# Side-chain swaps in a nanobody against a barstar family protein

The target is a barstar family protein from the Terrabacteria group.

Target sequence: MEIKIRYSDVQDRKSFMIWVKKGFGWDVNNLDALADCLSEGEMEYYFYLEQADLAKMSIGSFSYCFLKMLVFLVSEEQRFHLELI

Starting nanobody, numbered sequentially along the chain: QVQLVESGGGLVQAGDSLRLSCAASGRTFDIRAMAWFRQAPGKEREFVAAINWATGSTYYADSVRGRFTISKDNAKNTVNLRMNSLKSEDTAIYYCAARSGYFLRSRLEPIYWDYWGQGTQVTVSS

The predicted pose of the binder on its target:
């Protein structure tokens, strides 16, 4: 499954919830819930992030915490991939 | 940096109920999940139940589903295991475990848990 992430998708919790519902069909309201749902099954996930969007993810923001969660997933399981484009 | 202390073990009869508790102390703000494991004599430590701390979602081994209930108390940093309809095969040392990384349903083996309690003995006689 290939997923392009924009800063606007994850800039805050409300945007994140809308983005998850639209892209995955899941009703989740926090990063722990998304990580839990992504860990179910054997689906391969390819996340793409533009450097311009990455530059907007300031330390201490929701988007930065989201980025840290993605990096954690990639470090834990080979089926998770993150590519800067 | 996290200490876990189990309590509530003991000797009971088959069909009885028992409640285990695990209190977490120290740097507990990083805990993202807590679990119960058990080890019977001559067997490997096996997963019993887990709770995702942030979401409250619960997960059970097939052998205990419908009989055991895991729950949490955020205010006390405790997790409880209510064990109903106990069987002789539930006899084991029960261990509390915690992890600081995100809870993943694919990561239930003992190696994925960062902190462990000393264990509490549960003995179920027939």
């Amino acid at each position: 499954m290939e997923i392009k992430i924009r800063y606007s998708d994850v800039q805050d919790r409300k945007s994140f919830m809308i983005w998850v519902k639209k892209g995955f069909g899941w009703d989740v309201n926090n990063l722990d819930a998304l990580a839990d749902c992504l860990s179910e099954g054997e689906m391969e996930y390819y996340f793409y992030l533009e450097q311009a969007d990455l530059a907007k993810m300031s330390i201490g923001s929701f988007s930065y915490c989201f980025l840290k969660m993605l990096v954690f997933l990639v470090s834990e399981e080979q089926r998770f991939h993150l590519e800067l484009i | 940096q996290v200490q876990l202390v189990e309590s509530g073990g003991g000797l009971v009869q088959a069909g009885d109920s028992l409640r285990l508790s695990c209190a977490a102390s120290g740097r507990t703000f990083d805990i993202r999940a807590m679990a119960w494991f058990r080890q019977a004599p001559g067997k490997e430590r096996e997963f019993v139940a887990a709770i995702n701390w942030a979401t409250g979602s619960t997960y059970y081994a097939d052998s205990v589903r419908g009989r055991f209930t895991i729950s949490k108390d955020n205010a006390k940093n405790t997790v409880n295991l209510r064990m109903n309809s106990l069987k002789s095969e539930d006899t084991a040392i029960y261990y509390c475990a915690a992890r600081s990384g995100y809870f993943l349903r694919s990561r239930l083996e003992p190696i994925y848990w960062d902190y462990w309690g000393q264990g509490t003995q549960v003995t179920v006689s027939s």

All structures are computed, and each reported change in binding reflects how a model rates the variant's predicted interface, with nothing measured.

## Step 1: N52K, T55I and S106N

The variant with N52K, T55I and S106N is predicted to bind the target far better than the starting design, and it becomes the incumbent.

In CDR2, N52 only grazes the target's D32 and D36. The longer, positive K52 forms a salt bridge with target E40 and hydrogen bonds to S39 and the D36 backbone. T55 rests on target A33, whereas I55 also covers D36, C37 and E40 and hydrogen bonds to D36 through its backbone. In CDR3, N106 gives up the serine's hydrogen bond to target E77.

The pose shifts too: binder A54 gains a backbone hydrogen bond to target D36, S57 gains a hydrogen bond to E40, and Y59 loses its bond to D36. A closer fit of CDR2 to this acidic helix probably explains the gain, but no single swap can be credited.

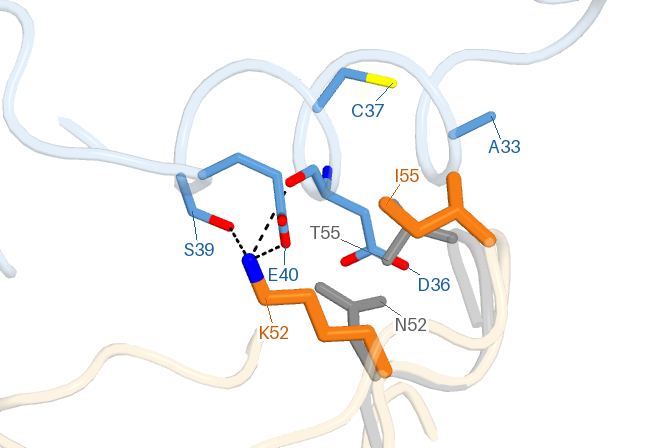
T55I and N52K near target A33, D36, C37, S39 and E40, with the old binder laid onto the new pose, old side chains in gray, new ones in orange and target residues in blue. In every panel, a dashed line is a polar contact in that particular model; the description keeps to bonds found in a majority of the models.

## Step 2: R32Y, A54I and W113F

The predicted effect of R32Y, A54I and W113F together is strongly unfavorable for binding. The model cannot place the variant reliably, so only the old contacts are informative.

Binder R32, in CDR1, forms a salt bridge with target D32, which tyrosine cannot replace. A54 sits against target D32 and A33, where isoleucine may be too bulky. W113, in CDR3, has no consistent contact with the target. The share of each swap is unresolved.

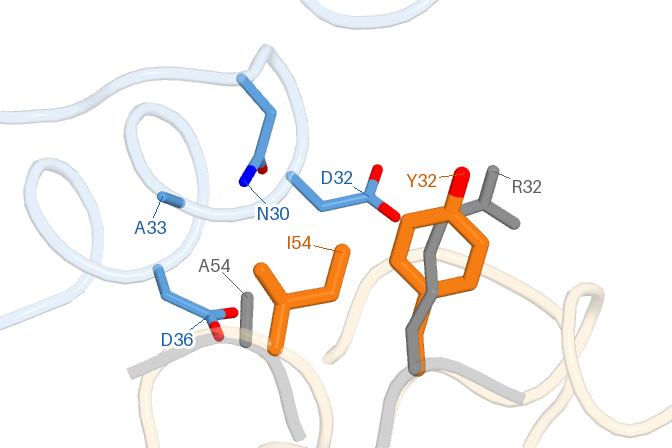
A54I and R32Y laid onto the incumbent's pose, near target N30, D32, A33 and D36.

## Step 3: Y102G, N106I and R107D

With Y102G, N106I and R107D included, the binder is expected to fall far short of the incumbent. No dependable binding mode emerges.

In the incumbent's CDR3, Y102 lies against target A35, M69 and F72 and hydrogen bonds to D32; glycine removes that side chain entirely. R107 forms a salt bridge with target E76, which aspartate would tend to repel. N106 only brushes E76 and E77. Lost nonpolar contact and reversed charge are both plausible causes.

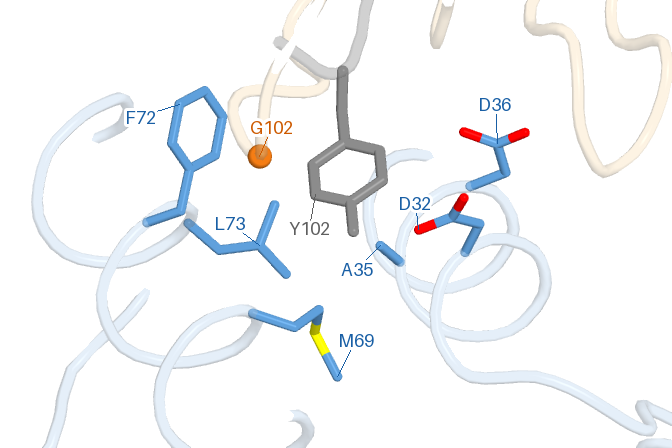
Y102G laid onto the incumbent's pose, near target D32, A35, M69, F72 and L73.

## Step 4: R99H

R99H is predicted to leave the binder much less able to bind the target.

R99, at the start of CDR3, forms a salt bridge with target E76, while H99 makes no stable contact. Binder L104 also loses its contact with E76, and R107 its salt bridge there, although the Y102 backbone gains a hydrogen bond to that residue. These wider changes suggest that the ring disturbs how the loop sits.

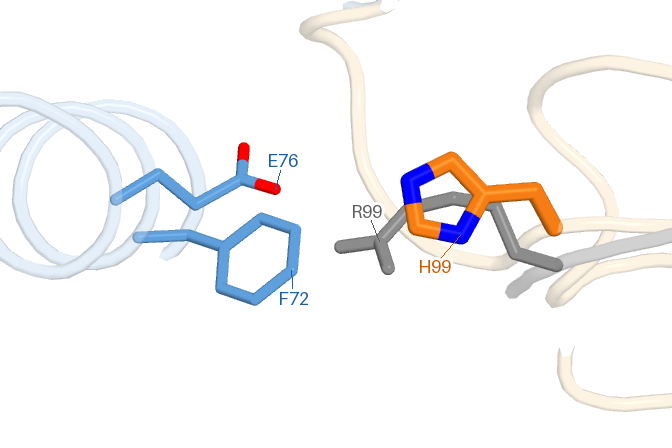
R99H with target F72 and E76.

## Step 5: Y102R

The computed effect of Y102R on binding is highly unfavorable, and the variant's position on the target is uncertain.

The binder's tyrosine covers the nonpolar target residues A35, M69 and F72 while hydrogen bonding to D32. Arginine could in principle pair with that aspartate, but it probably suits the nonpolar patch poorly. Positive charge does not appear to help everywhere on this acidic target.

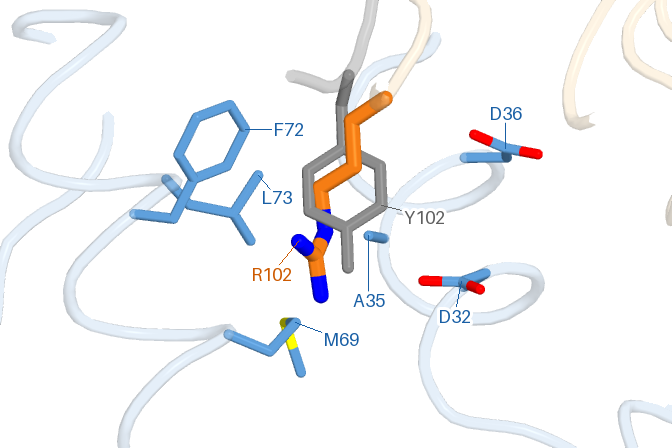
Y102R with target D32, A35, M69, F72 and L73.

## Step 6: I55V, F103W and R105S

A binder carrying I55V, F103W and R105S is expected to underperform the incumbent by a wide margin. The model settles on no reliable arrangement of the complex.

Valine shortens the binder side chain that spans target A33, D36, C37 and E40. Tryptophan enlarges F103, a CDR3 residue that only skims target S39. Serine removes the charge of R105, which forms a salt bridge with target E42 and a hydrogen bond to the G41 backbone. This step cannot separate the three effects.

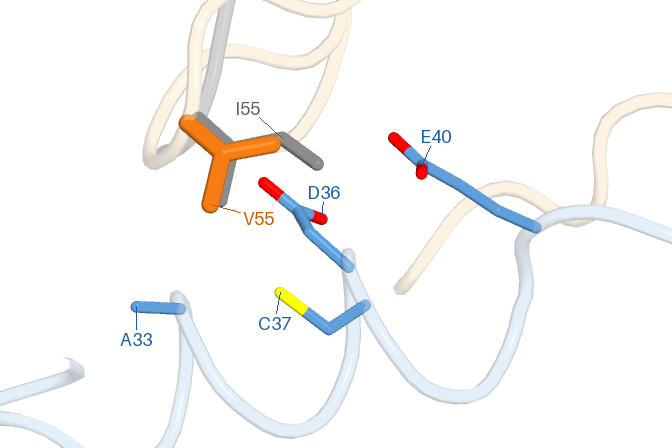
I55V with target A33, D36, C37 and E40.

## Step 7: I55V

I55V alone is predicted to make the binder far less able to bind the target.

V55 keeps the contacts with target A33 and D36, including the backbone hydrogen bond, but no longer reaches C37 or E40. Isoleucine's extra carbon seems necessary to fill this site. The swap could account for much of the loss in step 6, without clearing the other two.

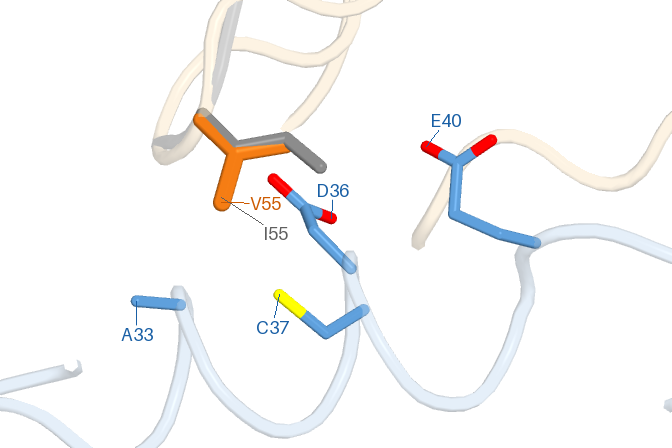
I55V as a single swap, with target A33, D36, C37 and E40.

## Step 8: A54F, I55Y and G101L

The modelled effect of A54F, I55Y and G101L is very unfavorable for binding, and the variant cannot be positioned with confidence.

All three swaps add bulk. Binder A54 and I55 lie close enough to the target helix for their backbones to hydrogen bond to D36, and aromatic rings may force them away. G101, in CDR3, lightly touches target F72, and leucine could crowd it or restrict the loop. Which swap matters most is unknown.

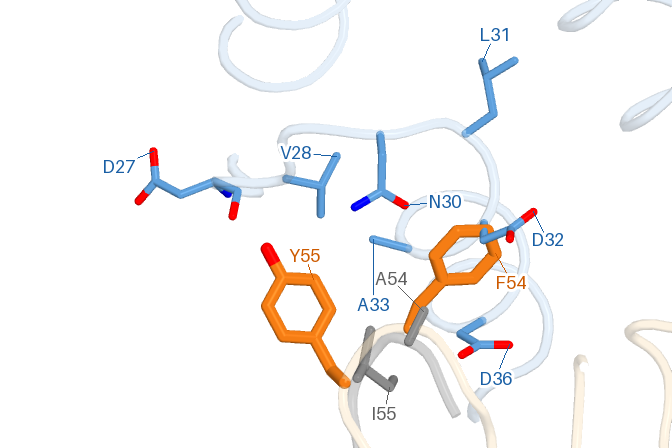
I55Y and A54F laid onto the incumbent's pose, near target D27, V28, N30, D32, A33 and D36.

## Step 9: R99Y

With R99Y in place, the binder is expected to trail the incumbent by a long way.

Y99 replaces the salt bridge to target E76 with a hydrogen bond. Elsewhere, binder Y102 and F103 gain contacts with target S39, but I55 loses C37, L104 loses E76, and R32 fits less closely against D32. As with histidine, a ring here seems to unsettle the wider interface, even though this one still reaches E76.

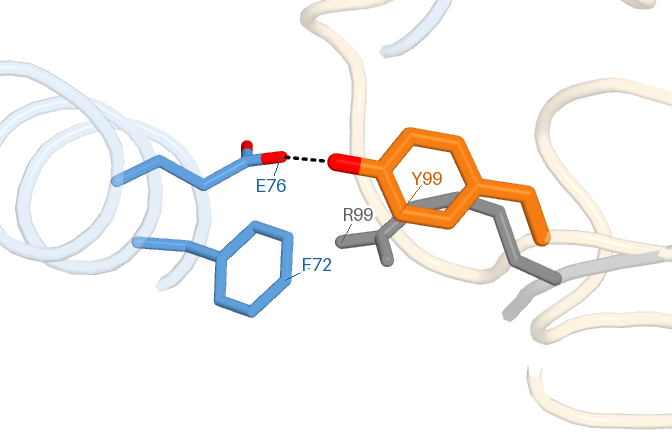
R99Y with target F72 and E76.

## Step 10: I55T, S57R and N106S

The variant with I55T, S57R and N106S is predicted to bind much more weakly than the incumbent.

T55 adds a hydrogen bond to target D36 but, like valine, misses C37 and E40. In CDR2, R57 leans on target E40 without forming a salt bridge, and the serine's hydrogen bond is lost. S106 regains a hydrogen bond to target E77. The parallel with step 7 points toward position 55, though the swaps are not isolated.

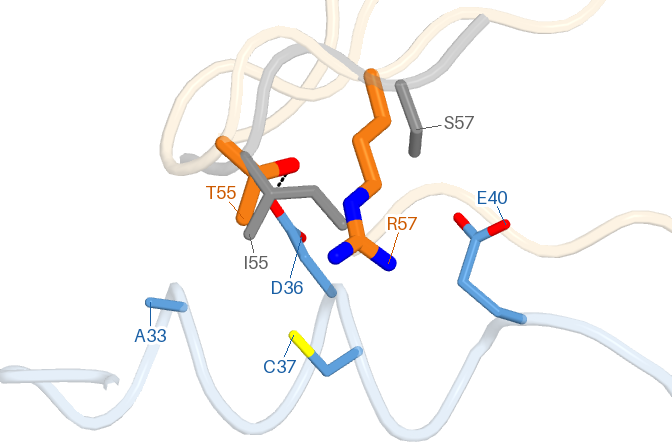
I55T and S57R with target A33, D36, C37 and E40.

## Step 11: F103W

The predicted effect of F103W is strongly unfavorable for binding.

Old and new side chains both make only glancing contact with target S39, so the contacts do not explain the loss. The larger ring may alter the shape of CDR3.

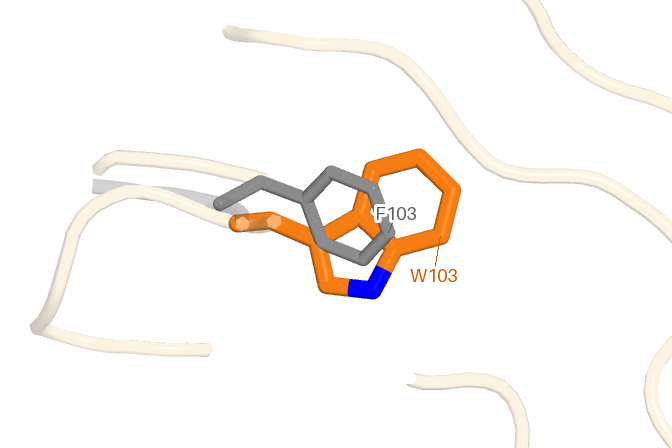
F103W, with no target residue close enough to be drawn.

## Step 12: R99S

With R99S included, the binder is expected to outbind the incumbent, and this variant takes its place.

S99 makes no lasting target contact. The salt bridge to target E76 disappears, as does the hydrogen bond from binder R107 to the E76 backbone, so the contacts do not account for the gain. They do suggest that the lost salt bridge was not the main problem with histidine or tyrosine. A small residue may let CDR3 settle in a way that rigid rings prevent.

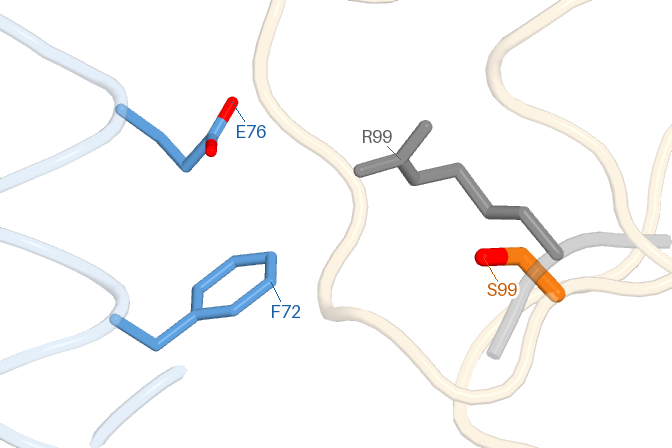
R99S with target F72 and E76.

## Step 13: N106S

N106S is predicted to leave the binder better able to bind the target, and it is carried forward alongside R99S.

In the incumbent, N106 now hydrogen bonds to the backbone of target E76. S106 keeps that bond, rests against E77 and hydrogen bonds to it through its own backbone. Binder L104 also gains contacts with target S39, L73 and E77. The smaller side chain probably lets the loop lie closer. The swap restores the starting residue, which suggests that step 1 owed its gain to the CDR2 swaps.

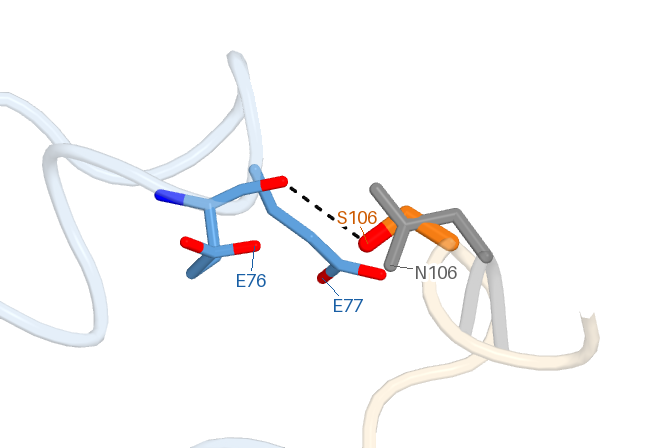
N106S with target E76 and E77.

## Step 14: R32E

The computed effect of R32E is highly unfavorable for binding, with no trustworthy placement on the target.

Binder R32 lies against target D32 and forms a salt bridge with it. Glutamate would put like charges together, so lost attraction and added repulsion are the likely causes.

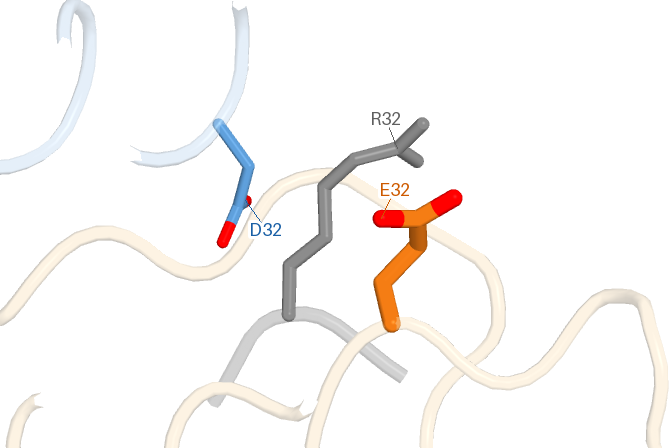
Binder swap R32E with target D32.

## Step 15: I55G

A binder carrying I55G is expected to perform far worse than the incumbent. The model finds no convincing way to seat it.

Glycine removes the side chain that covers target A33, D36, C37 and E40, and may also loosen CDR2. Together with valine, it supports the inference that this site needs filling.

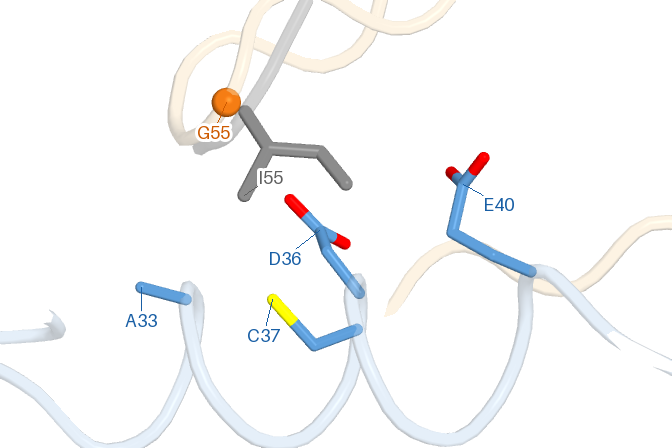
I55G with target A33, D36, C37 and E40.

## Step 16: Y112I

Y112I is predicted to leave the binder less able to bind the target, though the loss is not a large one.

Y112, late in CDR3, just reaches target E76, while I112 has no persistent contact. So marginal a contact explains little, and the tyrosine may also support the loop.

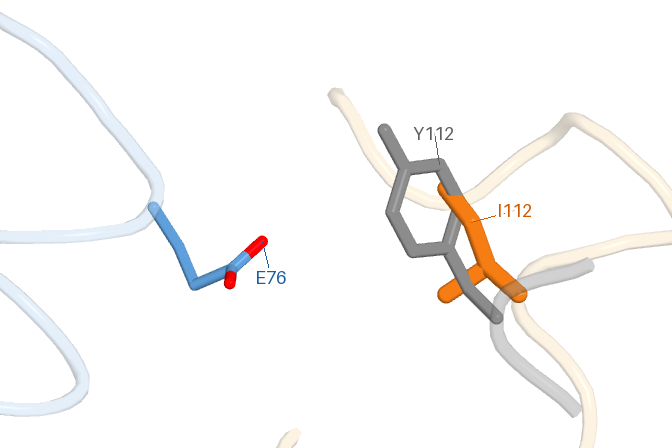
Y112I with target E76.

## Step 17: I55H, G101P and R105K

The modelled effect of I55H, G101P and R105K is very unfavorable for binding, and the binding mode is left undetermined.

Histidine puts a polar ring where binder I55 fits the target helix. Proline constrains the CDR3 backbone beside target F72. Lysine keeps the charge of R105 but may not reproduce its fit and salt bridge with target E42. None can be singled out.

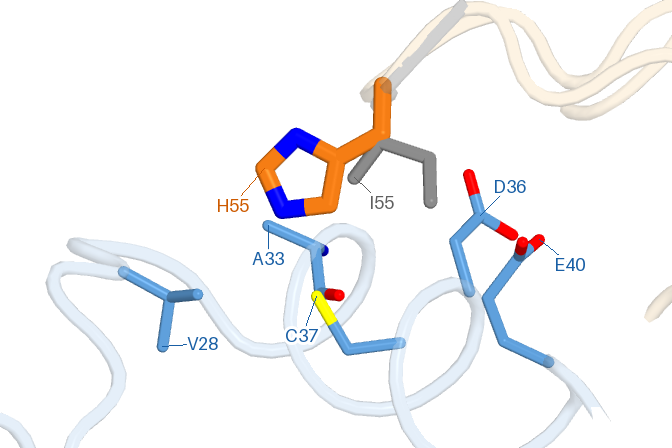
I55H laid onto the incumbent's pose, near target V28, A33, D36, C37 and E40.

## The final design

The best design is the incumbent from step 13. It differs from the start by N52K, T55I and R99S, has a confidently modelled interface, and is predicted to bind far better.

Final sequence: QVQLVESGGGLVQAGDSLRLSCAASGRTFDIRAMAWFRQAPGKEREFVAAIKWAIGSTYYADSVRGRFTISKDNAKNTVNLRMNSLKSEDTAIYYCAASSGYFLRSRLEPIYWDYWGQGTQVTVSS

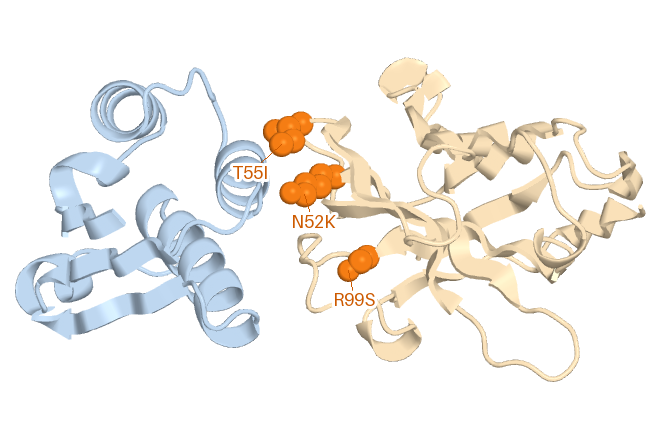
The final complex, with the target in pale blue, the binder in pale orange and side chains that differ from the start as orange spheres.

## What the target wants from a binder

The predictions favor nonpolar side chains of the right size, surrounded by positive charges that meet the target's acidic residues. Binder position 55 calls for isoleucine over target A33, D36, C37 and E40. Position 102 calls for tyrosine against A35, M69 and F72, with a hydrogen bond to D32. L104, never varied, adds contact around target L73.

Binder R32 pairs with target D32, K52 with E40, R105 with E42, and R107 with E76. Only R32 is tested by a swap of its own, so support for the others is weaker. Serine is favored at binder position 106, close against target E76 and E77, and at 99, where a salt bridge appears dispensable.

The predictions argue against a shorter side chain at binder position 55, negative charge at 32, arginine at 102, and histidine or tyrosine at 99. They also disfavor F103W and Y112I, although both positions lie at the margin of the interface. Added bulk at 54, 55 and 101 is suspect, but appears only in combined swaps.